The binder covers a surface of the Tk-subtilisin propeptide from Thermococcus kodakarensis that is made up of several strands, adjoining loops and a short helical stretch. Hydrophobic side chains lie there alongside acidic and basic ones.

Target sequence: GEQNTIRVIVSVDKAKFNPHEVLGIGGHIVYQFKLIPAVVVDVPANAVGKLKKMPGVEKVEFDHQAVLP

The starting binder is an antibody Fv: VH: EVQLVESGPALVKPTQTLTLTCSFSGFSLSRSLLLISWIRQPPGKALEWLALIYVGSERNYITYSSSLKTRLTISKDTSKSQVVLTMTNMDPVDTATYYCARLRIYIDSASLAVDLWGRGTLVTVSS VL: QPVLTQPPSASGTPGQRVTISCSGSSSNIGANAVSWYQQVPGTAPKLLIYGNNQRPSGVPDRFSGSKSATSASLAISGLQSEDEADYYCAANDDDGDNALVFGGGTKLTVL

Backbone model:
């Protein structure tokens, strides 16, 4: 079955982004930074495309930043 | 490899405006979020955060130290891979090593930390 | 004045365990993750701990971090002479426009 929740960093336009809409695609907000325009969310892997198209979402990044150069 | 290099004058007279440039390399702005900060340290004293700018978005998302914000301006020039800080009305108490630094978002802990520091540039404010 | 309070100095002998405290408030340490930085004199700081207790690659496991309520602690076990340095805690502060606030620093002397 569908089992794959993934955690991503989402860069947002705070004026347009509605965190409640993440619930609508089967995800949830893990953490919402107050001082930068970013959120960490868990979403079903098959919902990443919907997340990328959500109003206010500028960029969706996987965990590649956690690996230092 | 990612690198941050500070440049600017070593000596500034009181009341003058300081301009510092951070040149970054080895980073793909199309693939990643880049948060650049300036942090200073007076000789023998503690670290003090000054400003933050989000590089990698067409929007200007900027925050300044609340105590210094009337004296600070930070900007970016993505075509030159540079971030520029200006600080007006310099005073001898502003003598410090100024660091360019990267704040990284750590997804595993949903947290921020400075994971990369430039070498720093000493700015002396003296008549 | 630093927003986060650290003891100005700490000391220990090789092999001992030393802790360095960092005291803040509900708007910074209470709400946000703590990071720790090591600064060897004459050099730039380097990241030692992020996310309260996570070690980046290359940091020995004798360094550990913890957080409780509005306070954080850095512990160094098996103290070595190369650990002699200044140590700074940091966190976001939700009450101000300060994306990062630092502690005043702790000078650790070995021996």
């Amino acid at each position: 079955g569908e089992q794959n929740t993934i955690r991503v960093i989402v860069s947002v336009d705070k004026a347009k982004f509605n965190p409640h809409e993440v619930l609508g695609i089967g995800g949830h907000i893990v953490y919402q930074f107050k001082l930068i325009p970013a959120v960490v969310v868990d979403v079903p892997a098959n919902a990443v495309g919907k997340l990328k198209k959500m109003p206010g979402v500028e960029k969706v990044e996987f965990d590649h930043q956690a690996v230092l150069p | 490899e990612v690198q941050l290099v500070e440049s600017g004058p070593a000596l500034v007279k009181p009341t003058q405006t300081l301009t510092l440039t951070c040149s970054f390399s080895g980073f793909s702005l199309s693939r990643s979020l880049l948060l650049i900060s300036w942090i200073r340290q007076p000789p023998g004293k503690a670290l003090e955060w000054l400003a933050l700018i989000y590089v990698g978005s067409e929007r200007n998302y900027i925050t300044y130290s609340s105590s210094l914000k009337t004296r600070l301006t930070i900007s970016k020039d993505t075509s030159k891979s540079q971030v520029v800080l200006t600080m007006t009305n310099m005073d001898p108490v502003d003598t410090a090593t100024y660091y360019c630094a990267r704040l990284r978002i750590y997804i595993d802990s949903a947290s921020l930390a400075v994971d990369l520091w430039g070498r720093g540039t000493l700015v002396t404010v003296s008549s | 004045q630093p927003v986060l309070t650290q003891p100005p100095s700490a000391s220990g002998t090789p092999g001992q365990r030393v802790t360095i405290s960092c005291s803040g408030s509900s708007s910074n340490i209470g709400a946000n993750a703590v990071s720790w930085y090591q600064q060897v004199p004459g050099t730039a700081p380097k990241l030692l701990i992020y996310g309260n207790n996570q070690r980046p690659s290359g940091v020995p496991d004798r360094f550990s971090g913890s957080k409780s309520a509005t306070s954080a602690s850095l512990a160094i076990s098996g103290l070595q002479s190369e650990d002699e340095a200044d140590y700074y805690c940091a966190a976001n502060d939700d009450d101000g426009d300060n994306a990062l606030v630092f502690g005043g620093g702790t000078k650790l002397t070995v021996l």

Binder residues are marked HC (heavy chain) or LC (light chain), unmarked residues belong to the target, and numbering is sequential along each chain. All structures and binding outcomes are computational predictions, and none comes from an assay. Each candidate is made from the best design so far, called the parent sequence.

## Candidate 1

With HC I107N and LC N32D, affinity for the target will probably stay put. The asparagine keeps contact with I9 and trades packing against R7, V8 and D63 for a hydrogen bond to the R7 backbone, which may compensate. LC D32 preserves the hydrogen bond to Y31. The starting design remains the parent sequence.

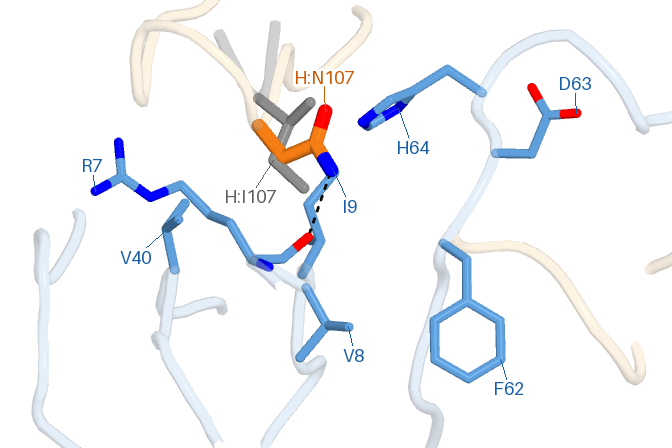
HC I107N near R7, V8, I9 and D63, with the old side chain gray, the new one orange and target residues blue. These views use one predicted model apiece and draw its polar contacts as dashes; only those that persist from model to model count as bonds in the text.

## Candidate 2

The HC Y61W, HC R104W variant is predicted to engage the target less strongly than the parent sequence. In CDR-H2, HC W61 keeps P37 and reaches K14, but gives up L35, I36 and a hydrogen bond to the L35 backbone. In CDR-H3, HC 104 shifts from A66 to H64 and Q65. Either bulky ring could be responsible.

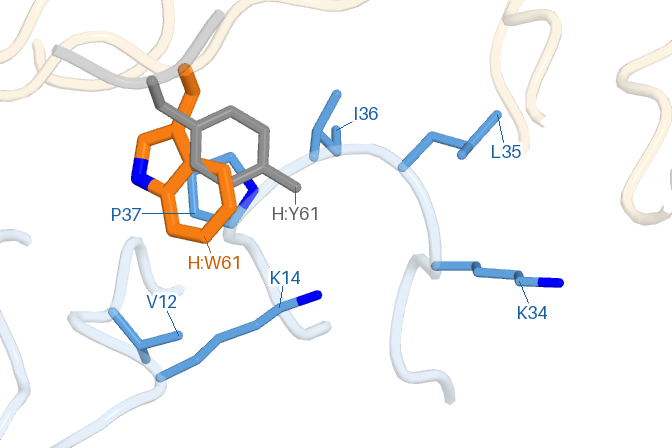
HC Y61W beside K14, L35, I36 and P37.

## Candidate 3

HC L33I with LC A99Q is expected to improve binding. In CDR-H1, the isoleucine retains the backbone hydrogen bond to E61 while its packing moves from E61 to S11, so its branched shape may suit these strands. LC 99 only grazes L35 before and after, but nearby LC N92 now meets L35, and LC N98 meets K34 and L35. HC Y61 loses its hold on L35. The two effects cannot be separated, and both replacements enter the parent sequence.

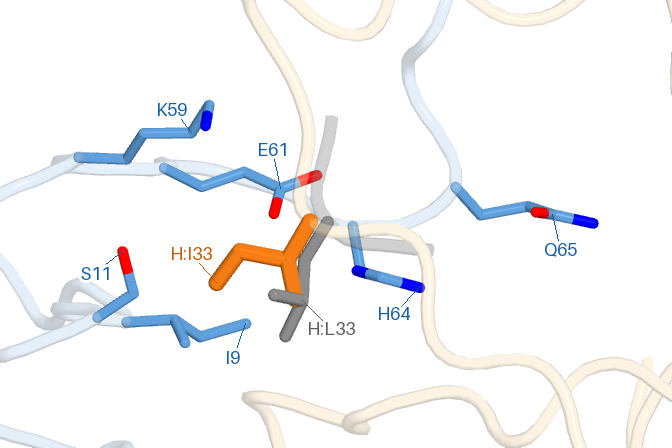
HC L33I among I9, S11, K59 and E61.

## Candidate 4

After HC S30W and LC A31F, affinity will probably be unchanged. HC W30 merely brushes K59, as the serine does. LC F31 loses the backbone hydrogen bond to Y31, and LC D94 its salt bridge to K34, while HC I33 gains packing against E61. Neither ring appears to find much surface to cover, and neither is kept.

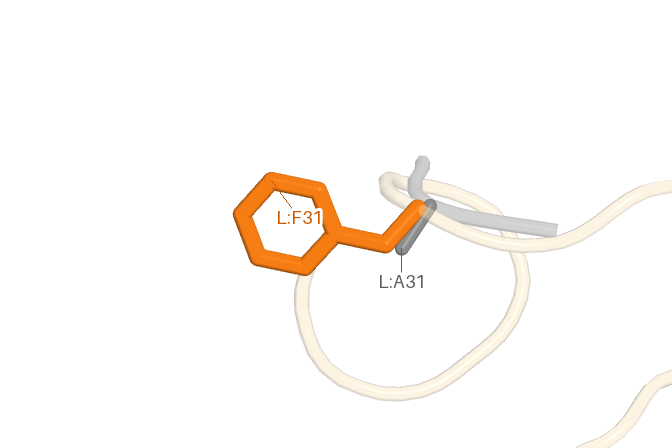
LC A31F, with no target residue close enough to be drawn.

## Candidate 5

The HC S28M, HC I107W variant is modelled as binding less strongly than the parent sequence. HC 28 stays peripheral. The tryptophan keeps R7 and I9, leaves V8 and extends to D63 and Q65, while HC A110 loses V40. A large ring may disturb how CDR-H3 lies on the strands, although the methionine could also contribute.

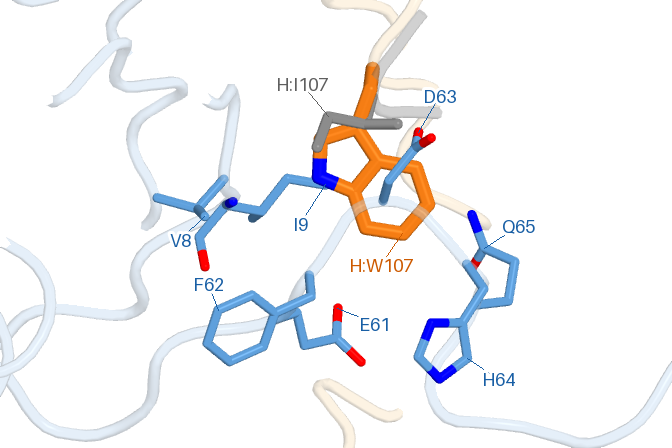
HC I107W near V8, I9, D63 and Q65.

## Candidate 6

HC S111I with LC A31W is expected to weaken binding greatly. HC 111 hardly reaches F33 in either form. LC W31 forfeits the backbone hydrogen bond to Y31 and finds no stable contact, and LC N32 also loses its bond to Y31. This release of CDR-L1 offers one explanation, and a branched side chain reshaping CDR-H3 offers another.

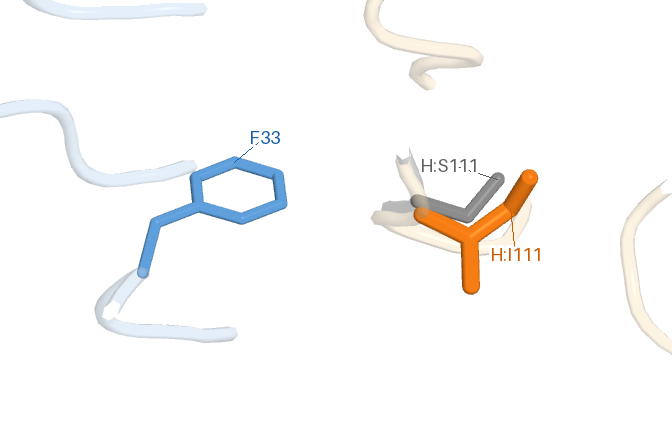
HC S111I next to F33.

## Candidate 7

With HC I33L and HC S111M, affinity will probably decrease. The restored leucine keeps the backbone hydrogen bond to E61, but both it and HC Y54 lack the parent's packing against S11. The methionine adds nothing to the marginal contact with F33. Poorer coverage of S11 and added bulk at HC 111 are both plausible causes.

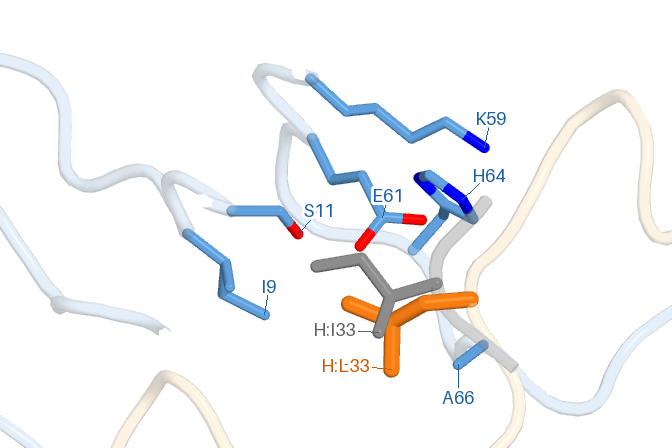
HC I33L near I9, S11, K59 and E61.

## Candidate 8

The HC I33V, HC Y61P variant is predicted to engage the target about as strongly as the parent sequence, which is retained. The valine rests against K59, giving up S11 and the bond to E61, and the proline keeps P37 but not I36. HC Y54 moves from S11 to I36, perhaps covering what the smaller proline vacates.

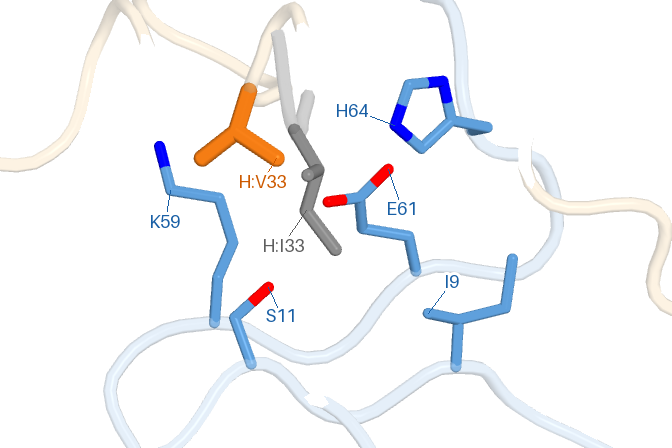
HC I33V with S11, K59 and E61 nearby.

## Candidate 9

HC Y61V with HC I105Y is expected to weaken binding sharply. HC V61 touches only P37, and HC Y54 again moves from S11 to I36, much as with the tolerated proline. That points toward HC Y105, which keeps I9 and I36 but exchanges F33 for E61. A compact aliphatic side chain probably fits this hydrophobic patch better than a long ring with a polar tip.

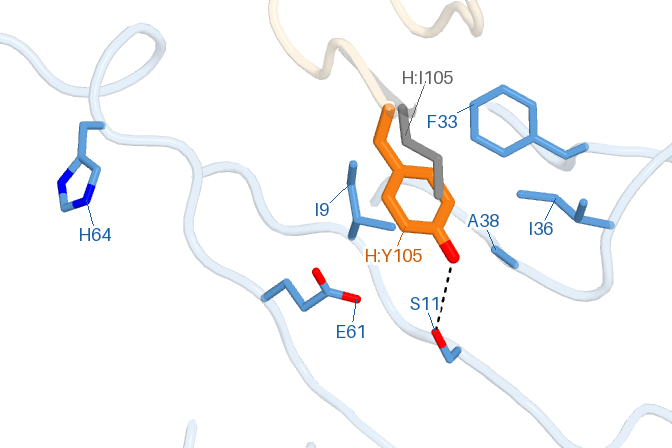
HC I105Y among I9, F33, I36 and E61.

## Candidate 10

Following HC I107A and LC L100F, affinity will probably increase. The alanine releases V8 but still meets R7 and I9. In CDR-L3, the phenylalanine lies against L35, which the leucine scarcely reaches. HC Y61 regains its packing and hydrogen bond with L35, although LC D94 loses its salt bridge to K34. Fuller burial of hydrophobic L35 may explain the gain, as may reduced bulk at HC 107. Both replacements join the parent sequence.

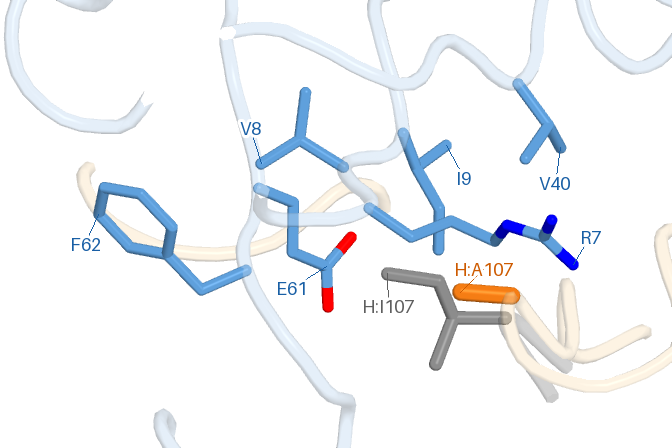
HC I107A beside R7, V8 and I9.

## Candidate 11

The HC D108R, LC N98P variant is computed to bind about as strongly as the parent sequence and is not kept. HC 108 bonds to R7 through its backbone, which may be why reversing its charge is tolerated, and the arginine variant adds a similar bond to D63. The proline cannot donate the hydrogen bond to the K34 backbone but still covers K34 and L35.

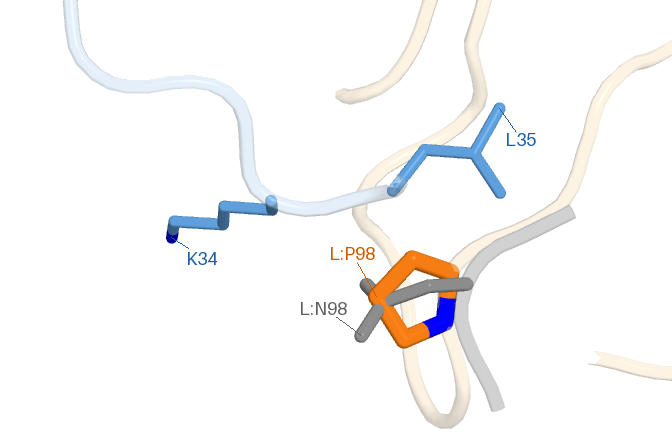
LC N98P next to K34 and L35.

## Candidate 12

HC S28D with HC R59K is expected to leave binding as is, so the parent sequence stands. HC 28 has no lasting contact either way. The lysine keeps the salt bridge to D13 but lacks the arginine's links to E58 and the V12 backbone. A positive charge near D13 may be sufficient here.

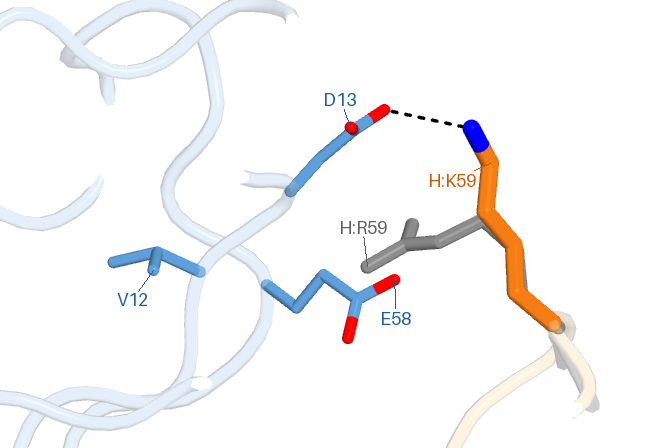
HC R59K near V12, D13 and E58.

## Candidate 13

With HC L29Y and HC G56A, affinity will probably hold steady. The tyrosine loses the backbone hydrogen bond to K59 and gains nothing, while the alanine only skims K59. Both positions seem to lie on a forgiving rim, and neither replacement is carried forward.

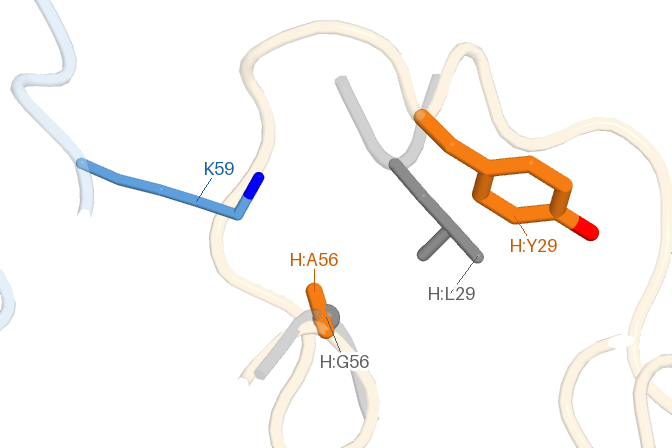
HC G56A and HC L29Y around K59.

## Candidate 14

The HC R104Q, LC N98D variant is predicted to engage the target about as well as the parent sequence. The glutamine adds a hydrogen bond to the existing contact with H64. The aspartate still meets K34 and L35 but, lacking an amide donor, loses the bond to the K34 backbone. Gain and loss may cancel, and the parent is unchanged.

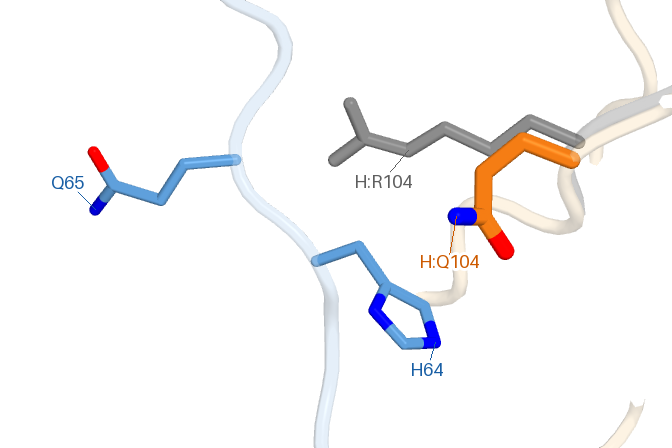
HC R104Q beside H64 and Q65.

## Candidate 15

HC S57N with HC L112F is expected to weaken binding. The asparagine preserves the hydrogen bond to E58, and the phenylalanine adds L35 to F33 and I36, so the local contacts do not explain the decline. Elsewhere, the K34 salt bridge returns, but HC A110 leaves V40 and backbone bonds to E58 and Y31 disappear. The larger ring may push neighbouring loops out of place.

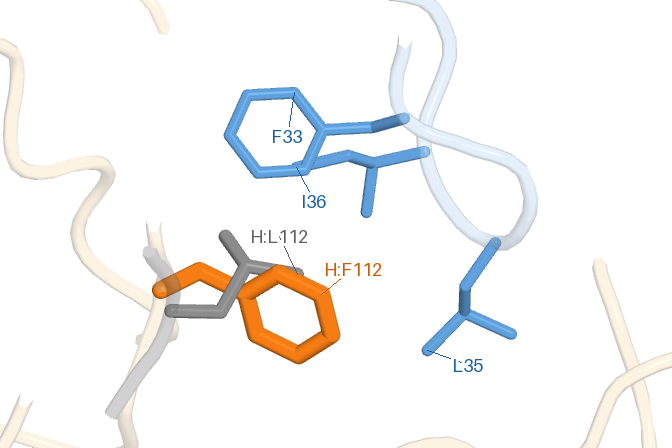
HC L112F against F33, L35 and I36.

## Candidate 16

After HC Y61F and HC S111Y, affinity will probably fall steeply. HC F61 keeps its packing but has no hydroxyl to bond with the L35 backbone. HC Y111 still only grazes F33, and contacts with V40, Y31 and E58 are lost elsewhere. The missing hydroxyl may matter, but isoleucine, methionine and tyrosine at HC 111 all accompany predicted losses, suggesting that the loop needs a small residue there.

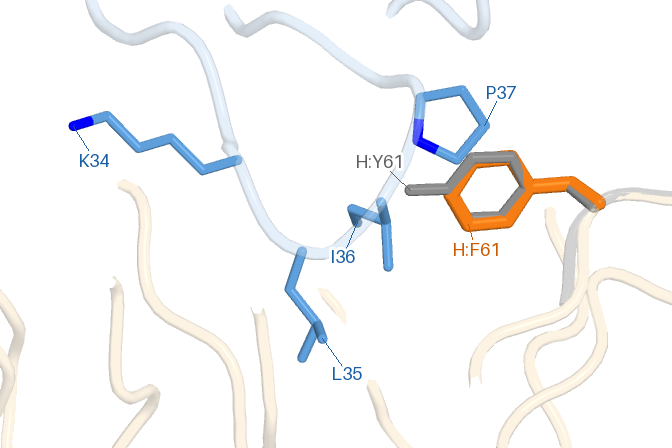
HC Y61F near K34, L35, I36 and P37.

## Candidate 17

The HC G56H, HC Y61W variant is modelled as binding about as strongly as the parent sequence. The histidine stays at the fringe of E58 and K59, while its neighbours lose hydrogen bonds to E58. The tryptophan meets K14, I36 and P37 and, unlike in candidate 2, bonds to the L35 backbone. That bond, or the absence of HC R104W, may explain its tolerance here. Neither replacement is kept.

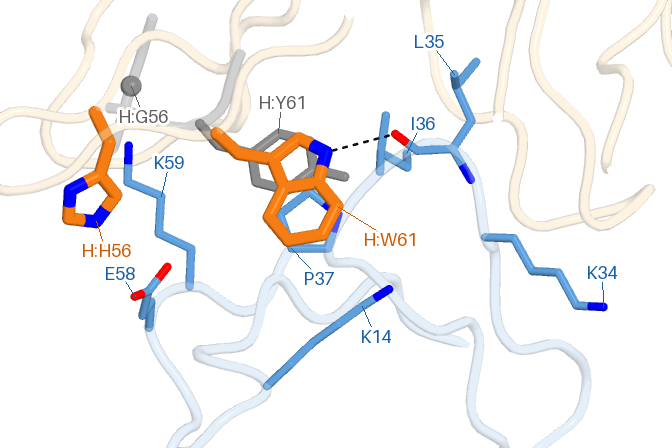
HC Y61W and HC G56H with K14, L35, I36, P37, E58 and K59.

## Final design and target preferences

Candidate 10 is the best design overall, carrying HC L33I, HC I107A, LC A99Q and LC L100F. It is predicted to bind far better than the starting design, and its interface is modelled with confidence.

Final sequence: VH: EVQLVESGPALVKPTQTLTLTCSFSGFSLSRSILLISWIRQPPGKALEWLALIYVGSERNYITYSSSLKTRLTISKDTSKSQVVLTMTNMDPVDTATYYCARLRIYADSASLAVDLWGRGTLVTVSS VL: QPVLTQPPSASGTPGQRVTISCSGSSSNIGANAVSWYQQVPGTAPKLLIYGNNQRPSGVPDRFSGSKSATSASLAISGLQSEDEADYYCAANDDDGDNQFVFGGGTKLTVL

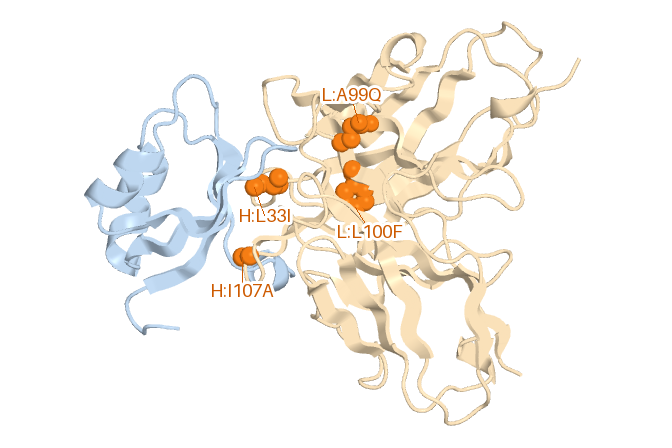
The final complex, with the target pale blue, the binder pale orange and side chains that differ from the start as orange spheres.

Because replacements come in pairs, preferences at single positions are inferences. The predictions favor aliphatic side chains over the patch formed by I9, F33 and I36, namely isoleucine at HC 105 and leucine at HC 112. On the strands, they favor isoleucine at HC 33 against S11 and a small residue such as alanine at HC 107 against R7 and I9. Aromatic rings suit the loop from L35 to P37, where LC F100 packs against L35 and HC Y61 adds a hydrogen bond to its packing.

Polar contacts surround this core, including HC R59 with D13 and E58, and LC A31 and LC N32 with Y31. Replacements that keep the main interaction, such as lysine at HC 59 or aspartate at LC 32, appear tolerated without predicted gain. The predictions argue against large rings at HC 105, HC 107, HC 112 and, in the case of tryptophan, possibly LC 31. They also disfavor enlarging HC S111, even though it makes almost no contact with the target.